# Nanobody Designs Against a Bacterial Signal Peptide Prediction Protein

The target is a bacterial protein annotated as "Signal peptide prediction"; the binder is a nanobody.

Target sequence: MSKLIPLSRRILAYIWASPYTLLGVTIGLLLGGQFRWFEGVIEIHSRRIANLLEGLWVPAMALTLGHVVFGHDGDALEMTRVHERVHVRQYERWGPAFVPAYLIYWWLLQRRGQDGYRENPFEIEAYEADTPQWH

Starting nanobody sequence: QVQLQESGGGLVQAGGSLRLSCAASGSISYIVDTGWYRQAPGKQRELLASITYSGSTDYADSVKDRFTISRDNAKNTVYLQINSLKPEDTAVYYCNSGIFDPYYIYQDYWGQGTQVTVSS

Backbone model:
């Protein structure tokens, strides 16, 4: 069920996640990104961003920072949109604490011999919301 | 499950050309990068060329003026055009590709290889 969110709550959500959103916009500008506003989120791609995502320790098809989502290209951004919107909502809930919380779960999972990425509760939530596209 | 299949190898006279293909099939969401390698008998496998999704290419110095890598994203296929072939180019040619599946899980895949033999 879709819920109407008052403008004041939307503004507070942007403020709460803003340190990451500002970092994301800064990175997008530095890497020559192409910016697109879509459904309350800034989607950014470029050749340099694609190279960055490929070079991560865990390579990513798309990456969320607050209300910014990086992708390899427009197709990658479209294909991952539902998944990454869950991360945007997680940034809105956790604010500045999101990345530390994510990394603490990663560390705890690794200490238990589990995959810090695949078993991370934040990633499980995103996968469960994203209906598989390969039917 | 994803499979890479090389094709286009064979026997060719020195100075000739071949176009190698690396076709990806299976449960693919996104193909990130593809590299072409070769391994001659008694030698270590060497990287010849690579191409990223964004179209960025890189070539080994030994082949940069004779080999061209390209991609066709609609066919999930990467090509290696190999020109001015020399007997020392004789080897098994392999492709390697980094691929995201529909669950956005990244894995590297290797093809089985295609033989290129250059006669003098």
């Amino acid at each position: 069920m879709s819920k109407l969110i008052p403008l004041s709550r939307r503004i507070l959500a942007y403020i709460w996640a803003s340190p990451y959103t500002l970092l994301g916009v800064t990175i997008g500008l530095l890497l020559g990104g192409q910016f697109r506003w879509f459904e309350g989120v800034i989607e950014i791609h470029s050749r340099r961003i694609a190279n960055l995502l490929e070079g991560l320790w865990v390579p990513a098809m798309a990456l969320t920072l607050g209300h910014v989502v990086f992708g390899h290209d427009g197709d990658a951004l479209e294909m991952t949109r539902v998944h990454e919107r869950v991360h945007v909502r997680q940034y809105e809930r956790w604010g500045p604490a999101f990345v530390p919380a994510y990394l603490i779960y990663w560390w705890l999972l690794q200490r238990r011999g589990q995959d810090g990425y695949r078993e991370n509760p934040f990633e499980i939530e995103a996968y469960e919301a994203d209906t598989p596209q390969w039917h | 499950q994803v499979q890479l299949q090389e094709s286009g190898g064979g026997l060719v006279q020195a100075g000739g050309s071949l176009r190698l293909s690396c076709a990806a099939s299976g449960s693919i969401s996104y193909i990130v990068d593809t590299g072409w390698y070769r391994q001659a008998p008694g030698k270590q496998r060497e990287l010849l060329a690579s191409i990223t999704y964004s179209g960025s290419t890189d070539y080994a110095d030994s082949v940069k003026d004779r080999f061209t890598i390209s991609r066709d994203n609609a066919k999930n296929t990467v090509y290696l055009q190999i020109n001015s072939l020399k007997p020392e180019d004789t080897a098994v040619y392999y492709c390697n590709s980094g691929i995201f599946d529909p669950y956005y899980i990244y894995q590297d895949y290797w093809g089985q290889g295609t033989q290129v033999t250059v006669s003098s």

Every structure and every binding outcome described here is computed, not measured in the laboratory. Residues are numbered sequentially along each chain.

## 1. Serine 29 to tyrosine, aspartate 33 to arginine

Both substitutions fall in CDR1 of the nanobody. In the starting design, Ser29 makes only slight contact with the target's Met61 and Met79, while Asp33 lies close to the target's Glu54, a pairing of like charges. The first substitution adds an aromatic ring; the second reverses a charge.

Together they are predicted to impair binding, and the starting design remains the working design. The model gives no reliable pose for the variant, so its new contacts cannot be described. On paper both changes suit their surroundings, and the contacts do not explain the result.

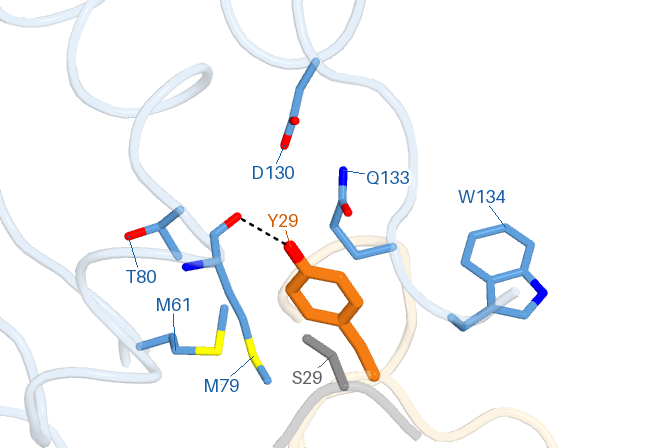
Close-up of serine 29 to tyrosine, with the old side chain in gray, the new one in orange and target residues, including Met61, Met79 and Trp134, in blue. Dashes in these pictures mark polar contacts in a single prediction; a bond that most other predictions lack is treated as absent in the text.

## 2. Tyrosine 104 to glutamine, isoleucine 105 to aspartate, glutamine 107 to aspartate

This design changes three CDR3 positions. Tyr104 packs against the target's Met61, Thr80, His83 and Asp130, and its side chain hydrogen-bonds to Asp130 and to the backbone of Met79. Ile105 rests against Arg118, which Gln107 only grazes.

Predicted affinity falls, and the working design is unchanged. No trustworthy pose emerges for the variant. Glutamine has no aromatic ring, so lost packing at position 104 may be part of the cost, although the three substitutions cannot be separated.

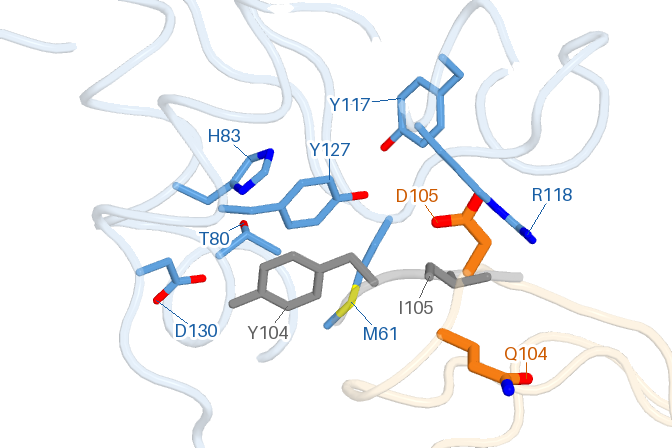
Close-up of tyrosine 104 to glutamine and isoleucine 105 to aspartate, laid onto the earlier design's pose, with target residues including Met61, His83, Arg118 and Asp130.

## 3. Tyrosine 53 to asparagine, tyrosine 103 to asparagine, isoleucine 105 to glutamate

Tyr53, in CDR2, packs on the target's Asp73 and hydrogen-bonds to it. In CDR3, Tyr103 reaches Tyr127 through a hydrogen bond from its own backbone, and Ile105 packs on Arg118.

The combination is predicted to be beneficial, and all three substitutions are carried forward. Asn53 now hydrogen-bonds to both Asp73 and Asp75. The backbone of Asn103 bonds to Arg118 as well as Tyr127, and Glu105 adds a salt bridge to its packing on Arg118. Elsewhere, Tyr30 gains contact with Met79 while Tyr104 loses Met61. A likely contributor is the opposite charge that glutamate offers Arg118, but no variant isolates it.

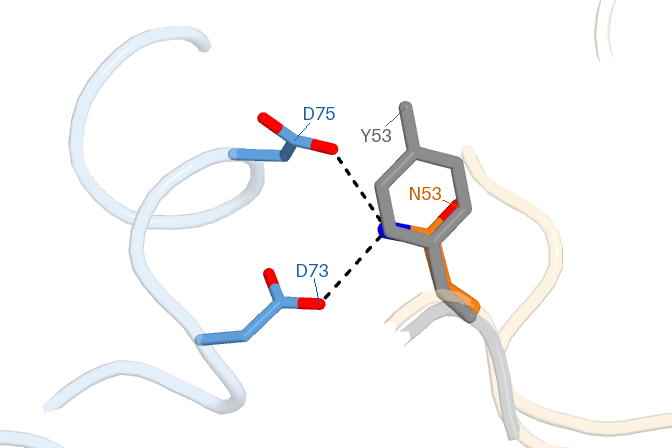
Close-up of tyrosine 53 to asparagine near the target's Asp73 and Asp75, with the old binder laid onto the new pose.

## 4. Valine 32 to methionine, glutamate 105 to isoleucine

In CDR1, Val32 packs against the target's Glu54 and His72. Glu105, in CDR3, packs on Arg118 and forms a salt bridge with it. The second substitution restores the residue found in the starting design.

This pair is predicted to be strongly deleterious, and neither change is kept. The variant has no dependable pose. Isoleucine is uncharged and cannot form the salt bridge to Arg118, which may account for some of the loss; the share due to the longer side chain at position 32 is unknown.

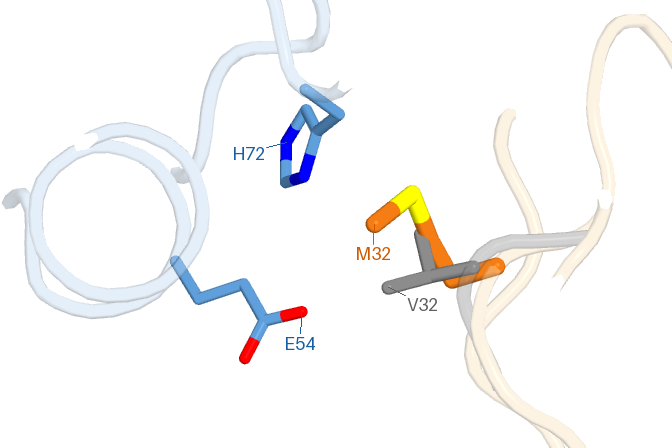
Close-up of valine 32 to methionine, with the target's Glu54 and His72.

## 5. Serine 29 to tyrosine, threonine 52 to tryptophan

Ser29 touches the target's Met79 only lightly, and Thr52, in CDR2, has no steady contact with the target. Both small side chains are replaced by large aromatic ones.

Binding is predicted to improve, and both substitutions join the working design. Tyr29 packs on Met61 and Met79, and its side chain hydrogen-bonds to the backbone of Met79. Trp52 packs on Arg47. Tyr106 also gains packing and a hydrogen bond at Glu54, whereas Val32 no longer packs there. The simplest inference is size: the larger side chains reach target surface that serine and threonine leave largely untouched.

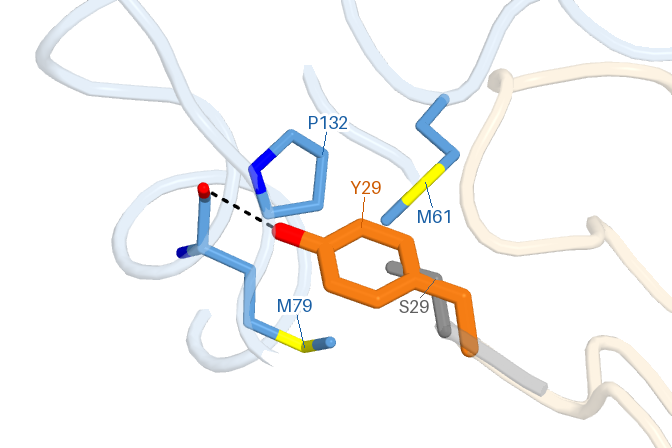
Close-up of serine 29 to tyrosine, with the target's Met61, Met79 and Pro132.

## 6. Tyrosine 30 to phenylalanine, phenylalanine 100 to threonine

Tyr30, in CDR1, packs on the target's Met61, His72, Asp73, Ala76 and Met79 and hydrogen-bonds to Asp73. Phe100, in CDR3, packs on Pro59, Ala60 and Met61. One substitution removes only a hydroxyl group; the other removes a whole ring.

Predicted affinity falls sharply, so the working design stands. The model does not settle on a credible pose. Phenylalanine cannot make tyrosine's hydrogen bond to Asp73, and threonine offers far less nonpolar surface than phenylalanine; either loss, or both, could contribute.

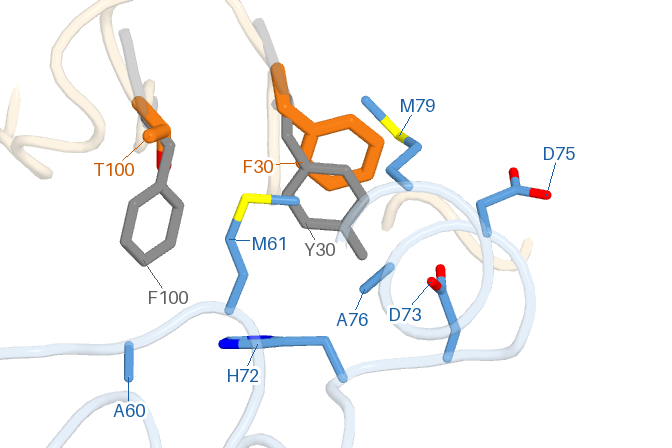
Close-up of tyrosine 30 to phenylalanine and phenylalanine 100 to threonine, laid onto the earlier design's pose, with target residues including Ala60, Met61, His72 and Asp73.

## 7. Tyrosine 29 to leucine, tyrosine 106 to phenylalanine

Tyr29 packs on the target's Met61 and Met79 and hydrogen-bonds to the backbone of Met79. In CDR3, Tyr106 packs on Glu54 and Pro59 and hydrogen-bonds to Glu54. Both replacements are nonpolar.

The pair is predicted to be neutral, and the working design is retained. Leu29 still packs on Met79 but not on Met61, and Phe106 keeps its packing without the hydrogen bond. Tyr30 loses Met79, Tyr104 loses a backbone hydrogen bond to Arg118, and the binder's Asp108 comes near Glu54, a like charge. The nonpolar contact that survives at both positions may be what holds binding level.

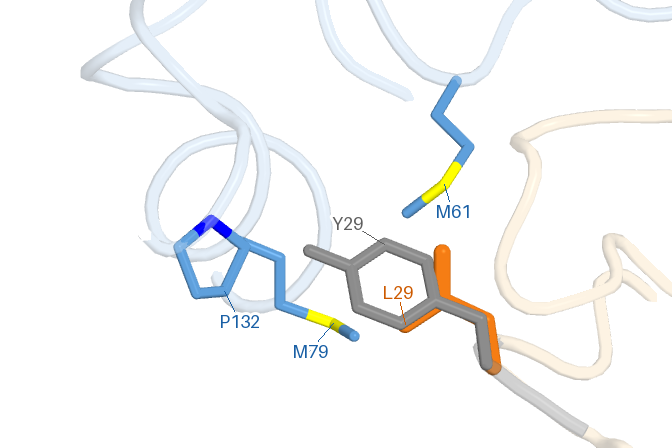
Close-up of tyrosine 29 to leucine, with the target's Met61, Met79 and Pro132.

## 8. Serine 54 to aspartate, proline 102 to phenylalanine, tyrosine 104 to asparagine

Ser54, in CDR2, has slight contact with the target's Arg47 and Asp73. Pro102, in CDR3, has no steady contact. Tyr104 packs on Thr80 and Tyr127, hydrogen-bonds to Asp130, and bonds to Arg118 through its backbone.

These substitutions are predicted to impair binding and are not adopted. Asp54 and Phe102 make no steady contact. Asn104 keeps the backbone bond to Arg118 and the packing on Tyr127, and hydrogen-bonds to Tyr127, but loses Thr80 and Asp130. Ser56 gains a hydrogen bond to Arg47, while Asn53 loses those to Asp73 and Asp75. An added negative charge at position 54, near the target's own acidic residues, is one plausible cause.

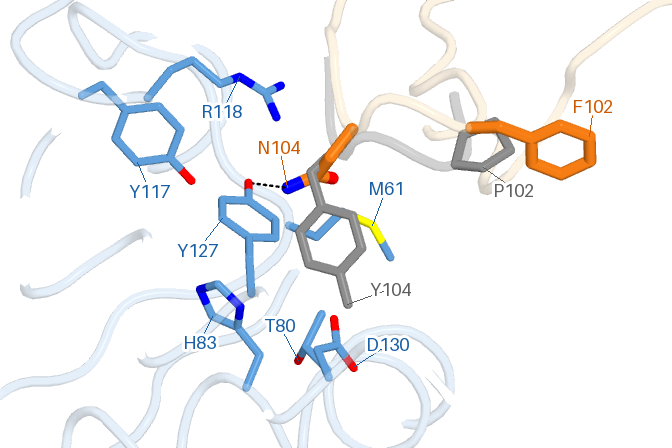
Close-up of tyrosine 104 to asparagine and proline 102 to phenylalanine, with target residues including Thr80, Arg118, Tyr127 and Asp130.

## 9. Aspartate 33 to arginine, serine 54 to asparagine

Asp33 still sits close to the target's Glu54, like charge facing like. Ser54 makes slight contact with Arg47 and Asp73.

The design is predicted to improve binding, and both substitutions are carried forward. Arg33 forms a salt bridge with Glu54, and Asn54 packs on Asp73. Ser56 gains a hydrogen bond to Arg47, though Tyr104 loses its backbone bond to Arg118. Replacing repulsion with attraction at Glu54 is a reasonable explanation, but it is not isolated, and the same arginine fares poorly in the first design, where its partners differ.

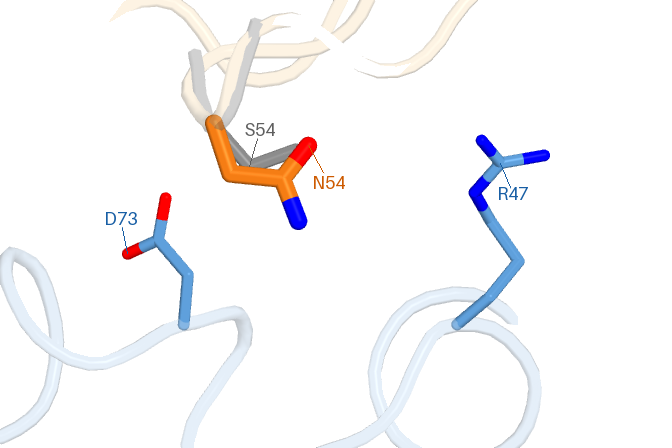
Close-up of serine 54 to asparagine, with the target's Arg47 and Asp73.

## 10. Tyrosine 29 to arginine, tyrosine 106 to asparagine

Tyr29 packs on the target's Met61 and Met79. Tyr106 packs on Glu54 and Pro59 and hydrogen-bonds to Glu54. Both aromatic rings are removed here.

Predicted affinity falls, leaving the working design as it was. Arg29 only brushes the two methionines, and Asn106 packs on Pro59 alone, with no contact to Glu54. The shared loss of aromatic surface probably matters, though how much belongs to each position is unclear.

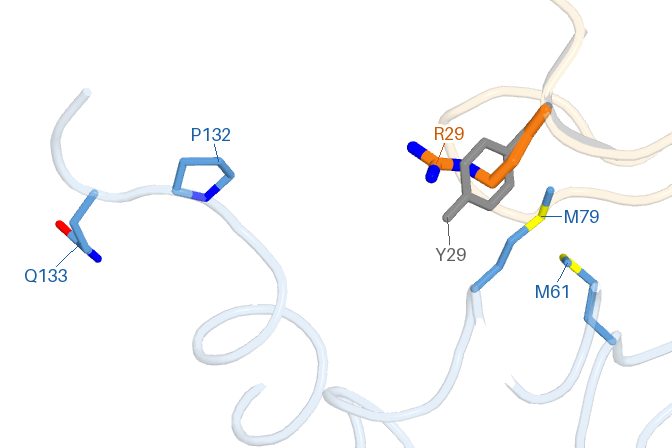
Close-up of tyrosine 29 to arginine, with target residues including Met61, Met79 and Pro132.

## 11. Tyrosine 29 to tryptophan, valine 32 to isoleucine

Tyr29 packs on the target's Met61 and Met79, and Val32 on His72. Both replacements are somewhat larger and keep the general character of the original side chain.

The pair is nevertheless predicted to be deleterious, and it is set aside. Trp29 packs on the same two methionines and Ile32 on the same histidine; the one recorded loss is Tyr30's packing on Asp73. That shift may hint at slight crowding in CDR1, but the contacts do not clearly explain the result.

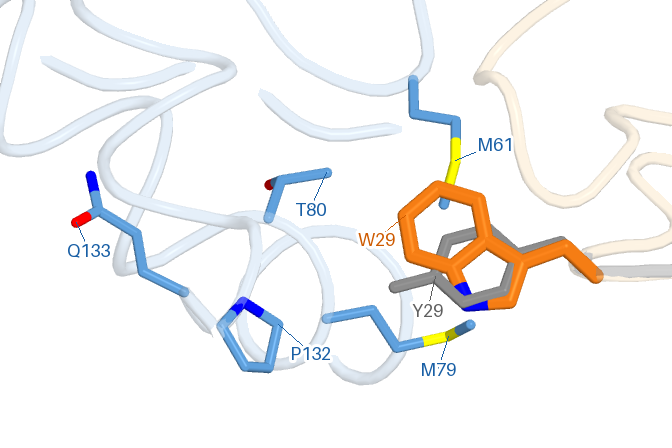
Close-up of tyrosine 29 to tryptophan, with target residues including Met61, Met79 and Pro132.

## 12. Valine 32 to isoleucine, tyrosine 106 to proline

Val32 packs on the target's His72. Tyr106 packs on Glu54 and Pro59 and hydrogen-bonds to Glu54.

A large drop in affinity is predicted, and the working design does not change. The variant's pose is too uncertain to read contacts from. Proline has neither the ring nor the hydroxyl of tyrosine, so the contacts with Glu54 and Pro59 are likely to suffer, but the isoleucine is present too.

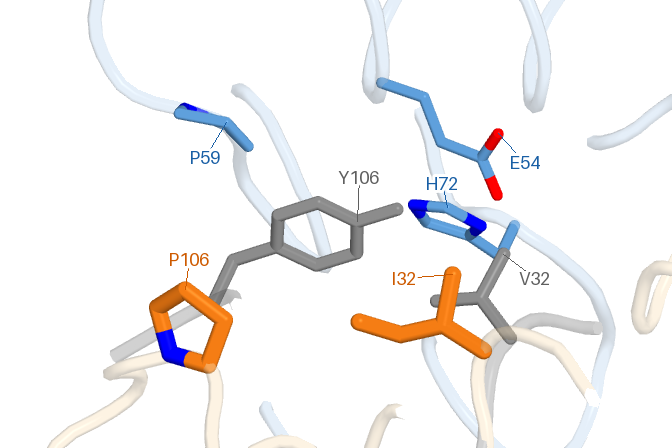
Close-up of valine 32 to isoleucine and tyrosine 106 to proline, with the target's Glu54, Pro59 and His72.

## 13. Asparagine 54 to serine, serine 56 to lysine, tyrosine 106 to asparagine

In CDR2, Asn54 packs on the target's Asp73 and Ser56 hydrogen-bonds to Arg47. In CDR3, Tyr106 holds Glu54 and Pro59 as before.

The trio is predicted to impair binding severely, and none of it is retained. Again there is no pose firm enough to interpret. Lysine would bring a positive charge toward the positively charged Arg47, which is one likely source of trouble among the three.

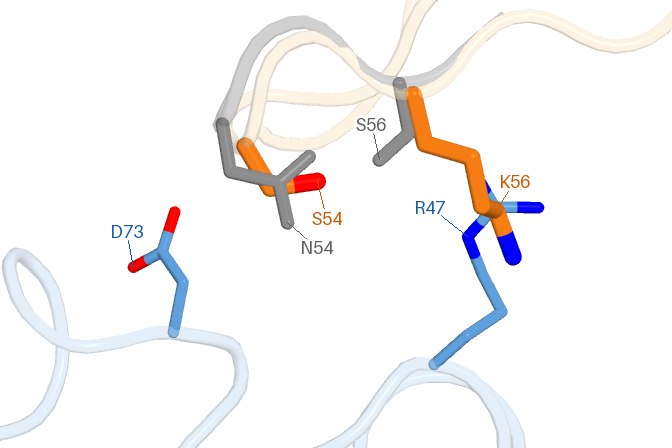
Close-up of asparagine 54 to serine and serine 56 to lysine, laid onto the earlier design's pose, with the target's Arg47 and Asp73.

## 14. Tyrosine 29 to aspartate, glutamate 105 to isoleucine

Tyr29 packs on the target's Met61 and Met79. Glu105 now makes only slight contact with Arg118.

Binding is predicted to weaken, and the working design holds its place. Asp29 has only slight contact with the methionines, and Ile105 touches Arg118 as lightly as glutamate did; Asn53 gains packing on Asp73. A small, charged side chain is a poor match for two methionines, which may explain part of the loss.

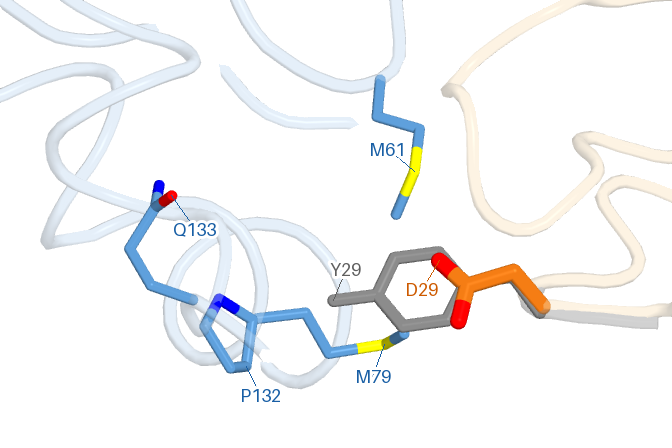
Close-up of tyrosine 29 to aspartate, with target residues including Met61, Met79 and Pro132.

## 15. Serine 56 to threonine, tyrosine 104 to phenylalanine, tyrosine 106 to serine

Ser56 hydrogen-bonds to the target's Arg47. Tyr104 packs on Tyr127 and hydrogen-bonds to Asp130, and Tyr106 packs on Glu54 and Pro59 with a hydrogen bond to Glu54.

The result is predicted to be strongly deleterious, so the working design continues unaltered. No pose is reliable. Phenylalanine cannot replace the hydrogen bond to Asp130, and serine is too small to replace a tyrosine ring, but the contributions remain entangled.

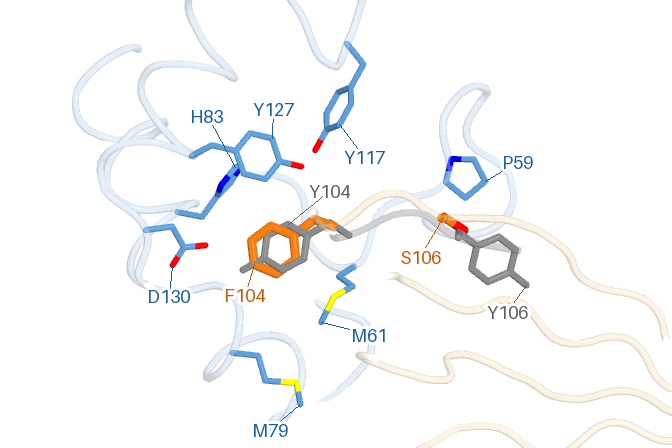
Close-up of tyrosine 104 to phenylalanine and tyrosine 106 to serine, with target residues including Pro59, Tyr127 and Asp130.

## 16. Tyrosine 30 to threonine, tryptophan 52 to histidine, tyrosine 104 to asparagine

Tyr30 packs on the target's Met61, His72, Asp73, Ala76 and Met79 and hydrogen-bonds to Asp73. Trp52 packs on Arg47. Tyr104 packs on Tyr127 and hydrogen-bonds to Asp130.

Predicted affinity drops steeply, and the substitutions are rejected. The model offers no secure pose. All three replacements are smaller than the aromatic residues they displace, so a broad loss of packing is the likeliest reading.

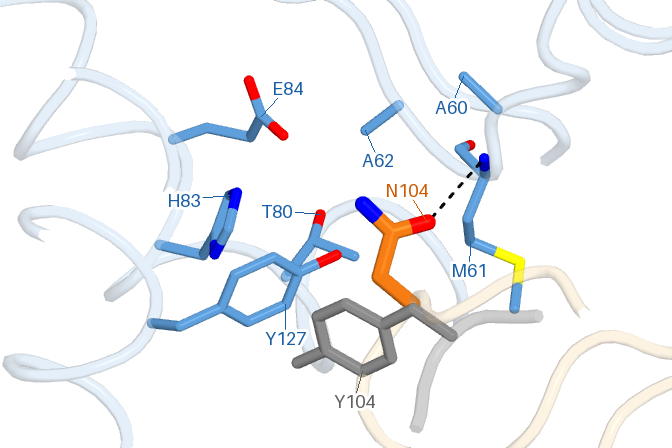
Close-up of tyrosine 104 to asparagine, with target residues including Met61, Thr80, His83 and Tyr127.

## Final design

The best design overall is the one reached with arginine 33 and asparagine 54. It also carries Tyr29, Trp52, Asn53, Asn103 and Glu105, and its predicted affinity is far above that of the starting design.

Final nanobody sequence: QVQLQESGGGLVQAGGSLRLSCAASGSIYYIVRTGWYRQAPGKQRELLASIWNNGSTDYADSVKDRFTISRDNAKNTVYLQINSLKPEDTAVYYCNSGIFDPNYEYQDYWGQGTQVTVSS

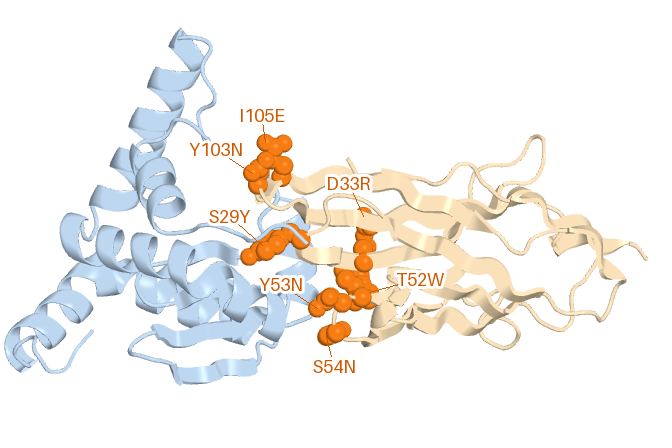
The whole final complex, with the target in pale blue, the binder in pale orange and the side chains that differ from the start as orange spheres.

## What this target wants from a binder

The predictions favor aromatic side chains over the target's nonpolar patches. Binder Tyr30 is central, packing around Met61, His72, Ala76 and Met79 while hydrogen-bonding to Asp73; both replacements tried there belong to sharply worse designs. Phe100 covers Pro59, Ala60 and Met61. At position 29, tyrosine suits Met61 and Met79, and leucine appears tolerable, but arginine, aspartate and even tryptophan occur in losing combinations. Tyr106 serves Glu54 and Pro59; phenylalanine seems acceptable there, whereas asparagine, proline and serine do not fare well. Tyr104 is best left alone, since glutamine, asparagine and phenylalanine all accompany losses.

Around the rim, charge and polarity should complement the target. Arg33 pairs with Glu54, and Asp58, never varied, pairs with Arg47, where Trp52 also packs and Ser56 hydrogen-bonds. Asn53 and Asn54 suit the acidic stretch at Asp73 and Asp75. Glutamate is favored at position 105 near Arg118, although its contact is slight by the end.

The predictions advise against small or charged residues facing the methionines, extra negative charge near Asp73, and positive charge near Arg47. Val32 is also best kept, though the contacts do not show why. Because substitutions were always tested in combination, these are preferences for whole designs, and the share owed to any single position remains uncertain.